# Nanobody substitutions against a bacterial ACT domain-containing protein

Target, a bacterial ACT domain-containing protein: MIAEPAAKPRTIVVRYEHAIDALDRVASILRRQRVRAEAFTAVASHDRATVQATIMFDSTDKTAARIVALLGRQVGVLAVEDWTSQTEDEADNGDDDSRL

Starting nanobody, numbered sequentially along the chain: QVKLEESGGGLVQAGGSLRLSCAASERLSDSSSVAWFRQAPGAEREFVAVILLRADITYYADSVKGRFTISRDNAKVTVYLQMNNLKREDTAVYFCAVGRRSLVTEKAELYKYWGQGTQVTVSS

Backbone model:
């Protein structure tokens, strides 16, 4: 039996402008993508101009990438990154000379 | 450390098309993003498009949406920018950049890995 792509724990970091409605816009993306946030931590920068939120949830690779892109399209979002530890699982195959 | 080389720029009449290439020195990881930025004379670098390699998710600046298409080869060594219906306003040096951790941002200063740029000139 071939398993469907399994949901895995994801960690997404988003930085956004510290606007009154910014947190709601971020959370709305999660809701519309039907993911349940297992953790959501938002910390304002020292000058309070920006916020860095760390969001943890289970999803497939495709859903996580879509959430990253959707968050990146929101007004006031400065940067989005996927910090999931398994995002590089196929990249370290012993580096070969094909780069030349 | 990945090295990037853009190519495919040139002179083209308004309404024409060009295809830019961004060749990486090694296969890009699924956890990479590749973005195109452009810089007109006297201006700051402006975001054009980005592709997230994990699922080929794309995002475009409003000014190019519907005219430009970002894609990649199967080996994930080359990313392309197909530019159709070019306008005089598209004249700029085009740069590709690579982001780790599927970085999505319109702020050029947050990308660490850049190509040298390729000139696109759109004549009227």
């Amino acid at each position: 039996m071939i398993a469907e792509p399994a949901a895995k724990p994801r960690t997404i970091v988003v930085r956004y402008e510290h606007a009154i409605d910014a947190l709601d816009r971020v959370a709305s993306i999660l809701r519309r993508q039907r993911v349940r946030a297992e953790a959501f931590t938002a910390v304002a920068s020292h000058d309070r101009a920006t916020v860095q939120a760390t969001i943890m949830f289970d999803s497939t690779d495709k859903t996580a990438a879509r959430i990253v892109a959707l968050l990146g399209r929101q007004v006031g979002v400065l940067a989005v990154e996927d910090w999931t530890s398994q995002t590089e699982d196929e990249a370290d195959n012993g580096d070969d000379d094909s780069r030349l | 450390q990945v090295k990037l080389e853009e190519s495919g720029g040139g002179l083209v009449q308004a309404g024409g098309s060009l295809r830019l290439s961004c060749a990486a020195s090694e296969r890009l990881s699924d956890s990479s993003s590749v973005a195109w930025f452009r810089q007109a004379p006297g201006a700051e670098r402006e975001f054009v498009a980005v592709i997230l390699l994990r699922a080929d998710i794309t995002y475009y600046a409003d000014s190019v949406k519907g005219r430009f298409t970002i894609s990649r080869d199967n080996a994930k060594v080359t990313v392309y920018l197909q530019m159709n219906n070019l306008k005089r306003e598209d004249t700029a040096v085009y740069f590709c950049a690579v982001g780790r951790r599927s970085l999505v941002t319109e702020k050029a200063e947050l990308y660490k890995y850049w190509g040298q740029g390729t000139q696109v000139t759109v004549s009227s």

All structures here are predicted, and every statement about binding is computed from them rather than measured.

## S102G

Summary for S102G: a large predicted setback relative to the starting design. In the binder's CDR3, S102 only grazes target V68, V80 and D82, yet with glycine the complex can no longer be modelled with confidence. Such light contacts do not explain the size of the loss. Glycine may give the backbone too much freedom in a stretch of loop that hydrogen-bonds to a target strand. The starting design remains the incumbent.

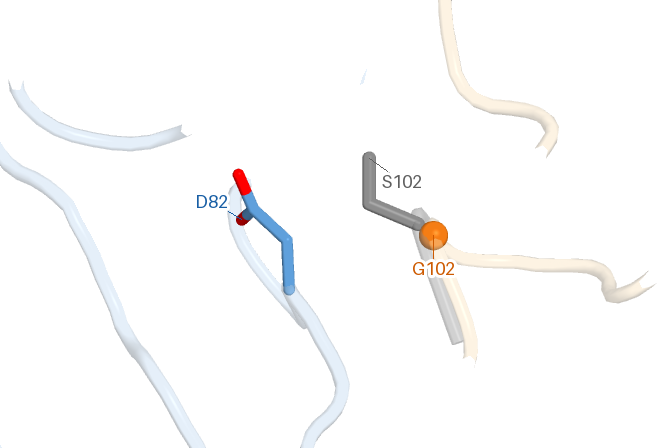
S102G near target D82, with the old side chain in gray, the new one in orange and target residues in blue. In every panel, a dashed line is a polar contact in that particular model; the discussion ignores those that don't recur across predictions.

## R101F

R101F is expected to weaken binding severely. The binder's R101, also in CDR3, lies against target E81 and W83 and makes a backbone-to-backbone hydrogen bond with D82. The phenylalanine variant has no reliable binding pose. It could in principle keep the backbone bond, so the loss probably comes from the side chain: a long, flexible cation suits this acidic surface better than a rigid, neutral ring. R101 stays.

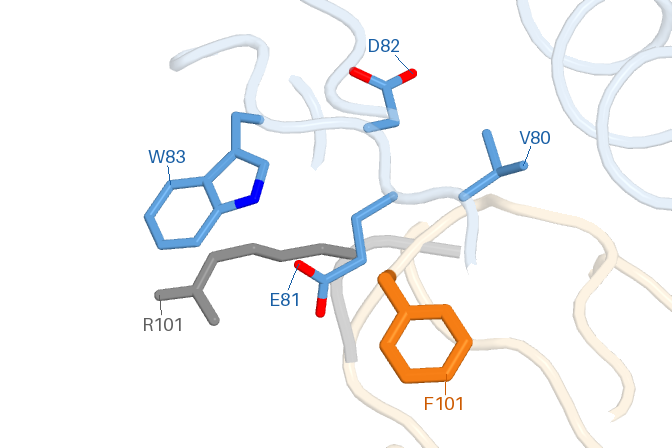
R101F laid onto the earlier design's pose, beside target V80, E81, D82 and W83.

## I57Y/V104F/Y113R

Consider I57Y/V104F/Y113R, which is predicted to improve binding. In CDR2, Y57 keeps the isoleucine's contacts with target A65 and A69 and extends to R66. In CDR3, F104 keeps the valine's contacts with target V68 and G72, adds A69 and R73, and preserves the backbone hydrogen bond to V80. Y113 has no steady partner, whereas R113 forms a salt bridge with D96 in the target's acidic tail. The pose shifts, and the binder's framework residue K65 no longer sits near the like charge of target R73.

Alanine and glycine leave flat patches on a helix that aromatic rings can plausibly cover, and arginine complements the tail. The substitutions arrive together, however, so none can be given the credit. All three enter the new incumbent.

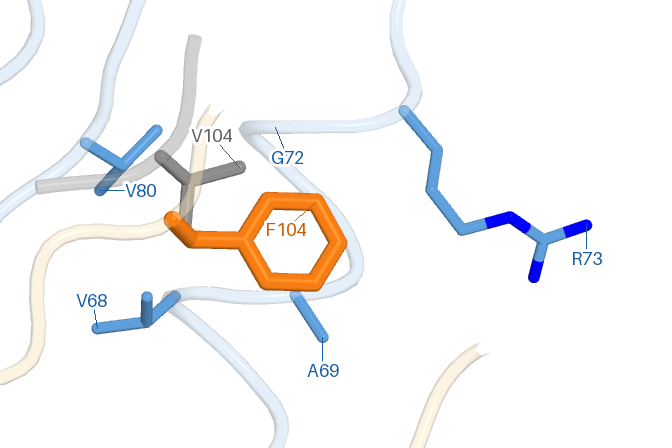
V104F among target V68, A69, G72, R73 and V80.

## T105D

Summary for T105D: a major setback in predicted binding. The binder's T105 hydrogen-bonds to the backbone of target L78 and rests against A79. With aspartate, no dependable pose emerges. A likely reason is that threonine can donate a hydrogen bond and offers a methyl group for packing, while aspartate does neither and brings a charge against nonpolar strand residues. The incumbent keeps T105.

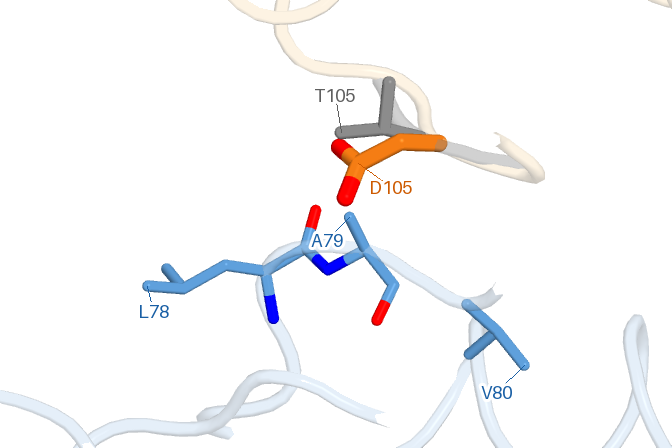
T105D overlaid on the earlier design's pose, with target L78, A79 and V80.

## L103M

L103M is expected to weaken binding. Both leucine and methionine at this CDR3 position lie against target E81, so the local contact says little about the decline. Elsewhere, the binder's L52 loses touch with target V68. Leucine's branched shape may help seat the neighbouring loops in a way that the more flexible methionine does not. L103 is retained.

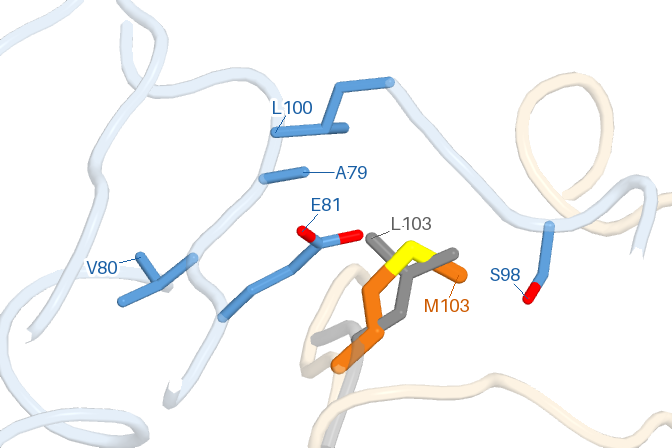
L103M with target A79, V80, E81, S98 and L100.

## R54Y

Consider R54Y, which strengthens binding in the prediction. In CDR2, R54 touches target D61 and forms a salt bridge with D82, but it also sits close to the positive charge of target R10. Y54 lies against target D61, A65 and D82, and hydrogen-bonds to D82 and to the backbone of A65. The binder's L110 also gains contact with target L78.

Tyrosine seems to suit this mixed surface because it still engages the aspartate, adds a ring for packing and removes the repulsion. A salt bridge can be worth giving up when a like charge lies beside it. Y54 joins the incumbent.

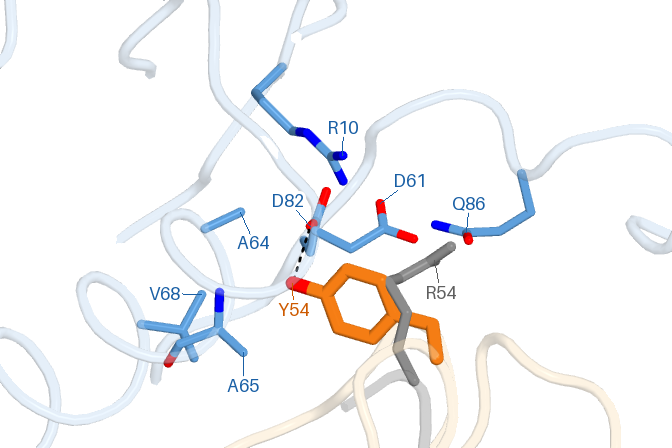
R54Y surrounded by target R10, D61, A64, A65, V68, D82 and Q86.

## L52K

Summary for L52K: a severe predicted setback. L52, in the binder's CDR2, sits on target A65 and V68, a nonpolar patch of the helix. The lysine variant cannot be placed on the target with any certainty. Burying a charged amine there would probably cost its hydration without supplying a partner in return. The incumbent is unchanged.

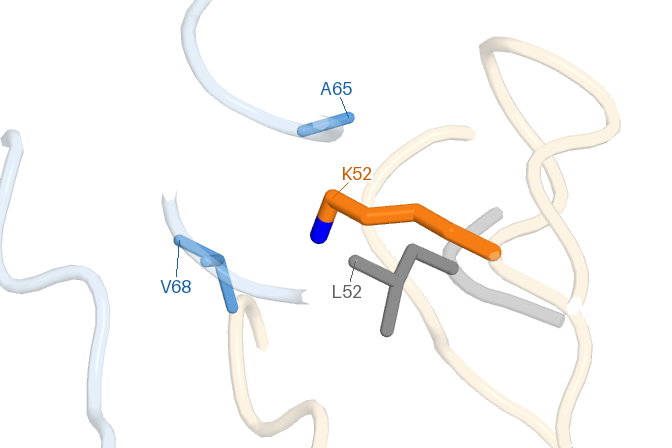
L52K next to target A65 and V68.

## S31H

S31H is expected to leave binding about as it is. In this incumbent, S31 of CDR1 has no steady target contact, while H31 reaches target E88 and D89. These residues belong to the acidic tail, which may be too mobile or too exposed for the added contact to count for much. With no clear gain, S31 stays.

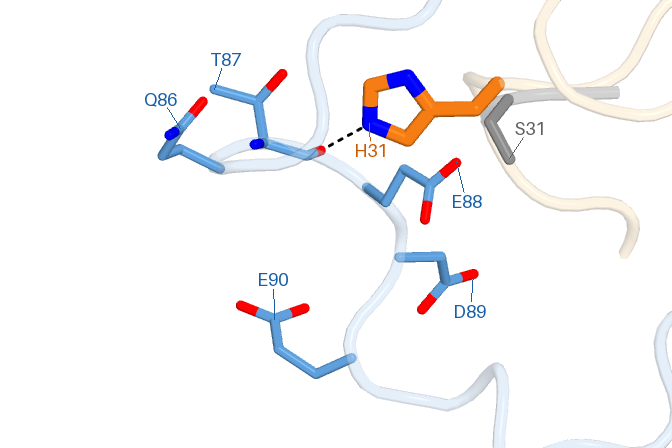
S31H alongside target Q86, T87, E88, D89 and E90.

## Y57P

Consider Y57P, which sharply worsens predicted binding. P57 still meets target A65 and A69 but loses the tyrosine's reach to R66. Its CDR2 neighbours change too: L52 and Y54 both come away from target A65, and Y54 loses its hydrogen bond to that residue's backbone while gaining one to D61. Proline restricts the backbone and lacks an amide hydrogen, so it probably distorts the loop as well as covering less of the helix. Y57 is kept.

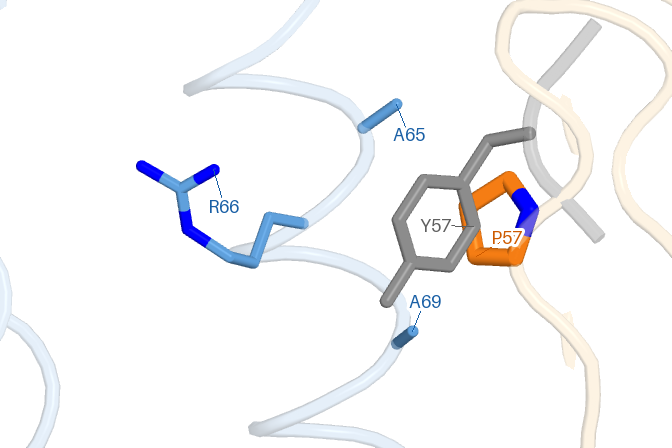
Y57P facing target A65, R66 and A69.

## E106L

Summary for E106L: a predicted improvement. The binder's E106, in CDR3, forms a salt bridge with target R73, whereas L106 merely brushes G72. The contacts alone do not explain why this trade helps. One possibility is that the salt bridge barely repays the cost of stripping water from the glutamate, and that a neutral side chain of moderate size fits more easily beside the helix. L106 is carried into the incumbent.

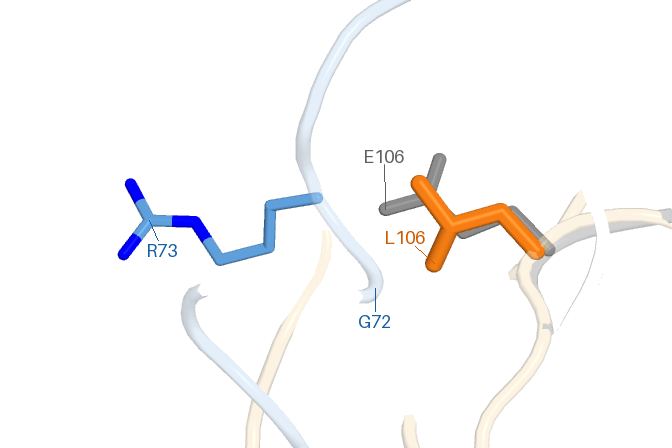
E106L near target G72 and R73.

## R101F revisited

R101F, now made on the incumbent that carries L106, is again expected to weaken binding severely. R101 still lies along target E81 and W83, with its backbone bonded to D82, and phenylalanine again leaves the pose unresolved. The gains elsewhere in the interface do not appear to make this arginine dispensable, and it stays.

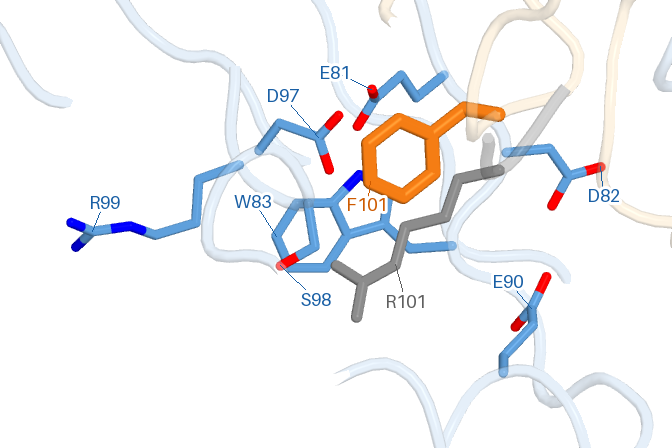
R101F superposed on the earlier design's pose, with target E81, D82, W83, E90, D97, S98 and R99.

## R101A

Consider R101A, which is predicted to make binding far worse. Alanine is too short to reproduce the arginine's packing with target E81 and W83, and the variant yields no trustworthy complex. Since a small side chain fares as poorly as a bulky one, crowding alone is an unlikely explanation. Arginine's reach, its charge or both seem to be needed, and the incumbent retains it.

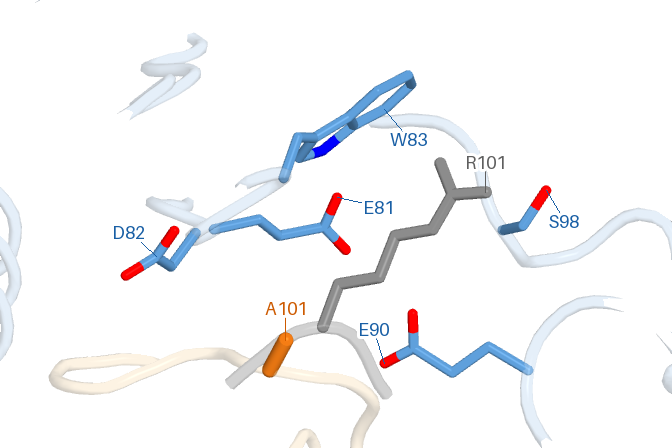
R101A placed on the earlier design's pose, with target E81, D82, W83, E90 and S98.

## S31K/L52F/F104L

Summary for S31K/L52F/F104L: a large setback in the prediction. In the current incumbent, S31 touches and hydrogen-bonds to target E90, L52 covers A65 and V68, and F104 spans V68, A69, G72 and R73. The triple variant has no credible pose. Lysine might disrupt the serine's hydrogen bond, F52 might crowd the helix, and L104 might cover too little of it, but these effects cannot be separated. None of the substitutions is kept.

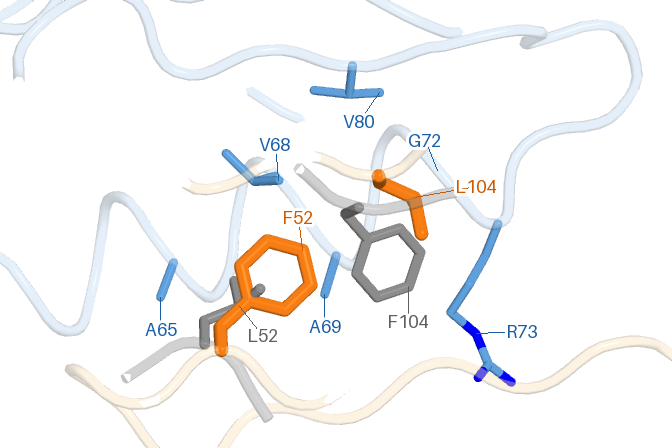
F104L and L52F with target A65, V68, A69, G72, R73 and V80.

## Y54H/Y57S/R113Q

Y54H/Y57S/R113Q is expected to weaken binding greatly. H54 touches target D61 and A65 but lacks the tyrosine's packing and hydrogen bond with D82. S57 makes only glancing contact with target A65, where Y57 covers A65, R66 and A69. R113, which by now pairs with target D97, becomes a glutamine with no steady partner.

The pose shifts, and the binder's L52 and A55 lose their contacts with target A65 and D61, respectively. Less aromatic packing and the missing salt bridge could both contribute, in unknown shares. The incumbent stands.

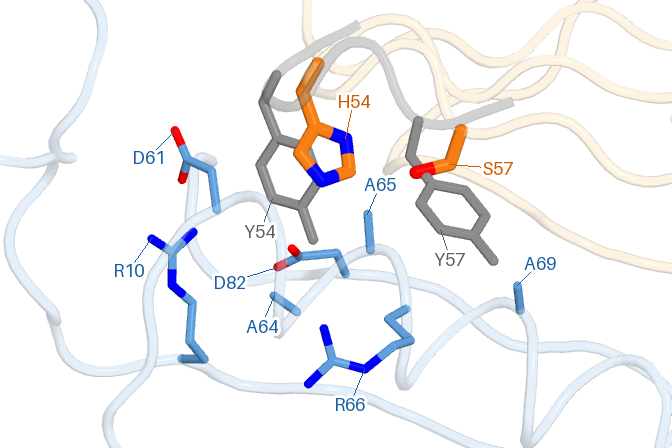
Y54H and Y57S with target R10, D61, A64, A65, R66, A69 and D82.

## L110F

Consider L110F, which leaves predicted binding essentially unchanged. In CDR3, L110 rests on target L78, and F110 keeps that contact while adding A79. This site seems to accept either hydrophobic side chain without rewarding the extra bulk. L110 remains in the incumbent.

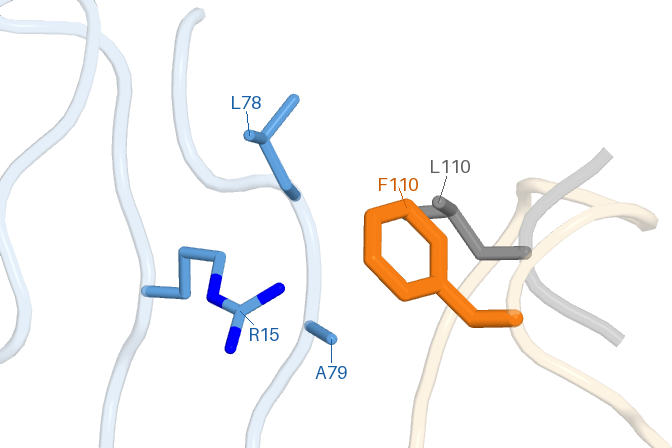
L110F beside target R15, L78 and A79.

## L103V

Summary for L103V: a predicted setback. V103 keeps the contact with target E81 and adds one with target L100, but the binder's L52 separates from target V68, just as it does with L103M. That shared loss suggests that leucine's particular shape supports the fit of CDR2 against the helix, and that hydrophobicity alone is not enough. L103 stays.

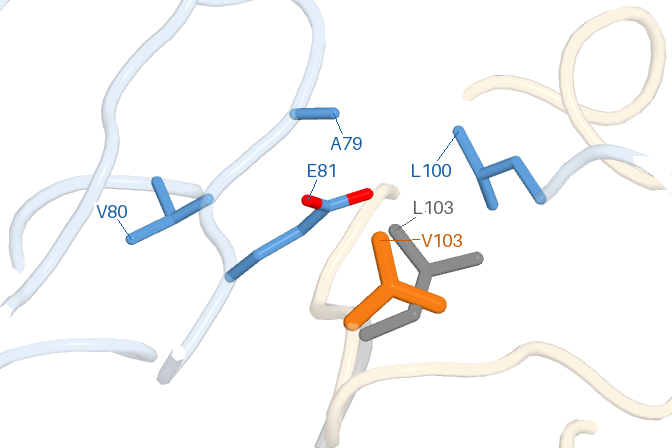
L103V with target A79, V80, E81 and L100.

## L106W

L106W is expected to weaken binding by a wide margin. L106 lightly touches target G72, and the much larger tryptophan manages only faint contact with G72, R73 and V77. Meanwhile, the binder's L110 loses its hold on target L78. The indole apparently finds no pocket and may push this part of CDR3 out of place. The incumbent keeps leucine, which is favored here over both glutamate and tryptophan.

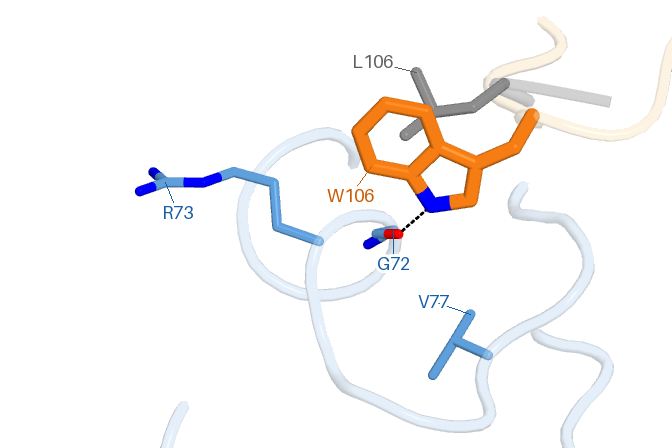
L106W near target G72, R73 and V77.

## Y59M/F104P/L110Q

Consider Y59M/F104P/L110Q, which drastically worsens predicted binding. In the incumbent, Y59 of CDR2 lies against target R73 and hydrogen-bonds to it, F104 covers the helix while its backbone pairs with V80, and L110 sits on L78. The variant cannot be modelled in a convincing pose. Methionine lacks the hydroxyl, proline lacks both the aromatic ring and the backbone amide hydrogen, and glutamine brings a polar group to a hydrophobic contact. Any of these could be responsible, and none is carried forward.

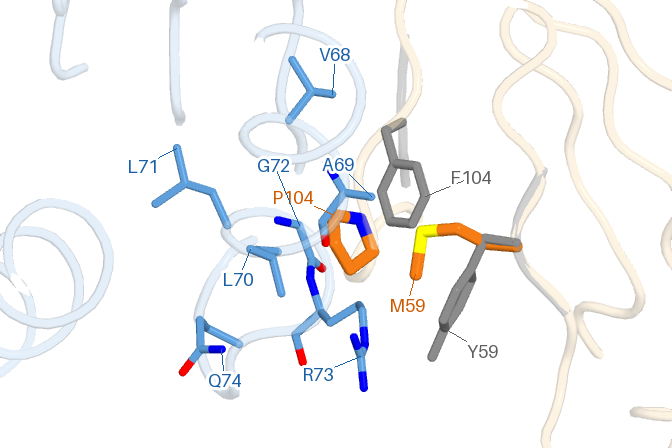
F104P and Y59M laid onto the earlier design's pose, with target residues V68 through Q74.

## The resulting design

The best design overall carries R54Y/I57Y/V104F/E106L/Y113R. Its interface is modelled with confidence, and it is predicted to bind far better than the starting nanobody.

Final sequence: QVKLEESGGGLVQAGGSLRLSCAASERLSDSSSVAWFRQAPGAEREFVAVILLYADYTYYADSVKGRFTISRDNAKVTVYLQMNNLKREDTAVYFCAVGRRSLFTLKAELYKRWGQGTQVTVSS

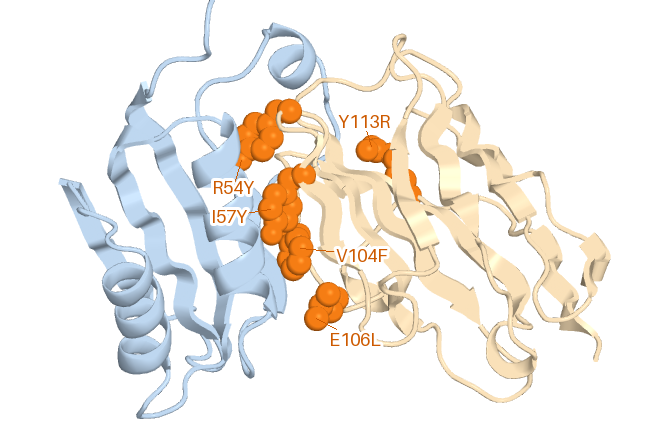
The whole final complex, with the target in pale blue, the binder in pale orange and the side chains that differ from the start as orange spheres.

## What the target wants

The predictions favor nonpolar and aromatic cover for the target helix from A65 to R73, supplied by binder L52, Y57 and F104, with Y59 hydrogen-bonded to target R73. Y57 and F104 were gained together with R113, so their individual worth is uncertain. At binder position 54, tyrosine is preferred to arginine, probably because it engages target D82 without repelling R10.

Along the target strand from L78 to D82, the models favor an undisturbed CDR3, with backbone hydrogen bonds from binder positions 101 and 104. The preferred side chains are arginine at 101, serine at 102, leucine at 103 and threonine at 105. Position 106 does best with a neutral, medium-sized leucine, and 110 accepts leucine or phenylalanine. Binder R113 complements the acidic tail, although its partner varies between models, and added tail contact from position 31 brings no clear gain.

The predictions argue against lysine at binder position 52, aspartate at 105, proline at 57, glycine at 102, tryptophan at 106 and either tested replacement of R101 or L103. They favor side chains that fit the surface while preserving the seating of CDR2 and CDR3, even at the price of a salt bridge.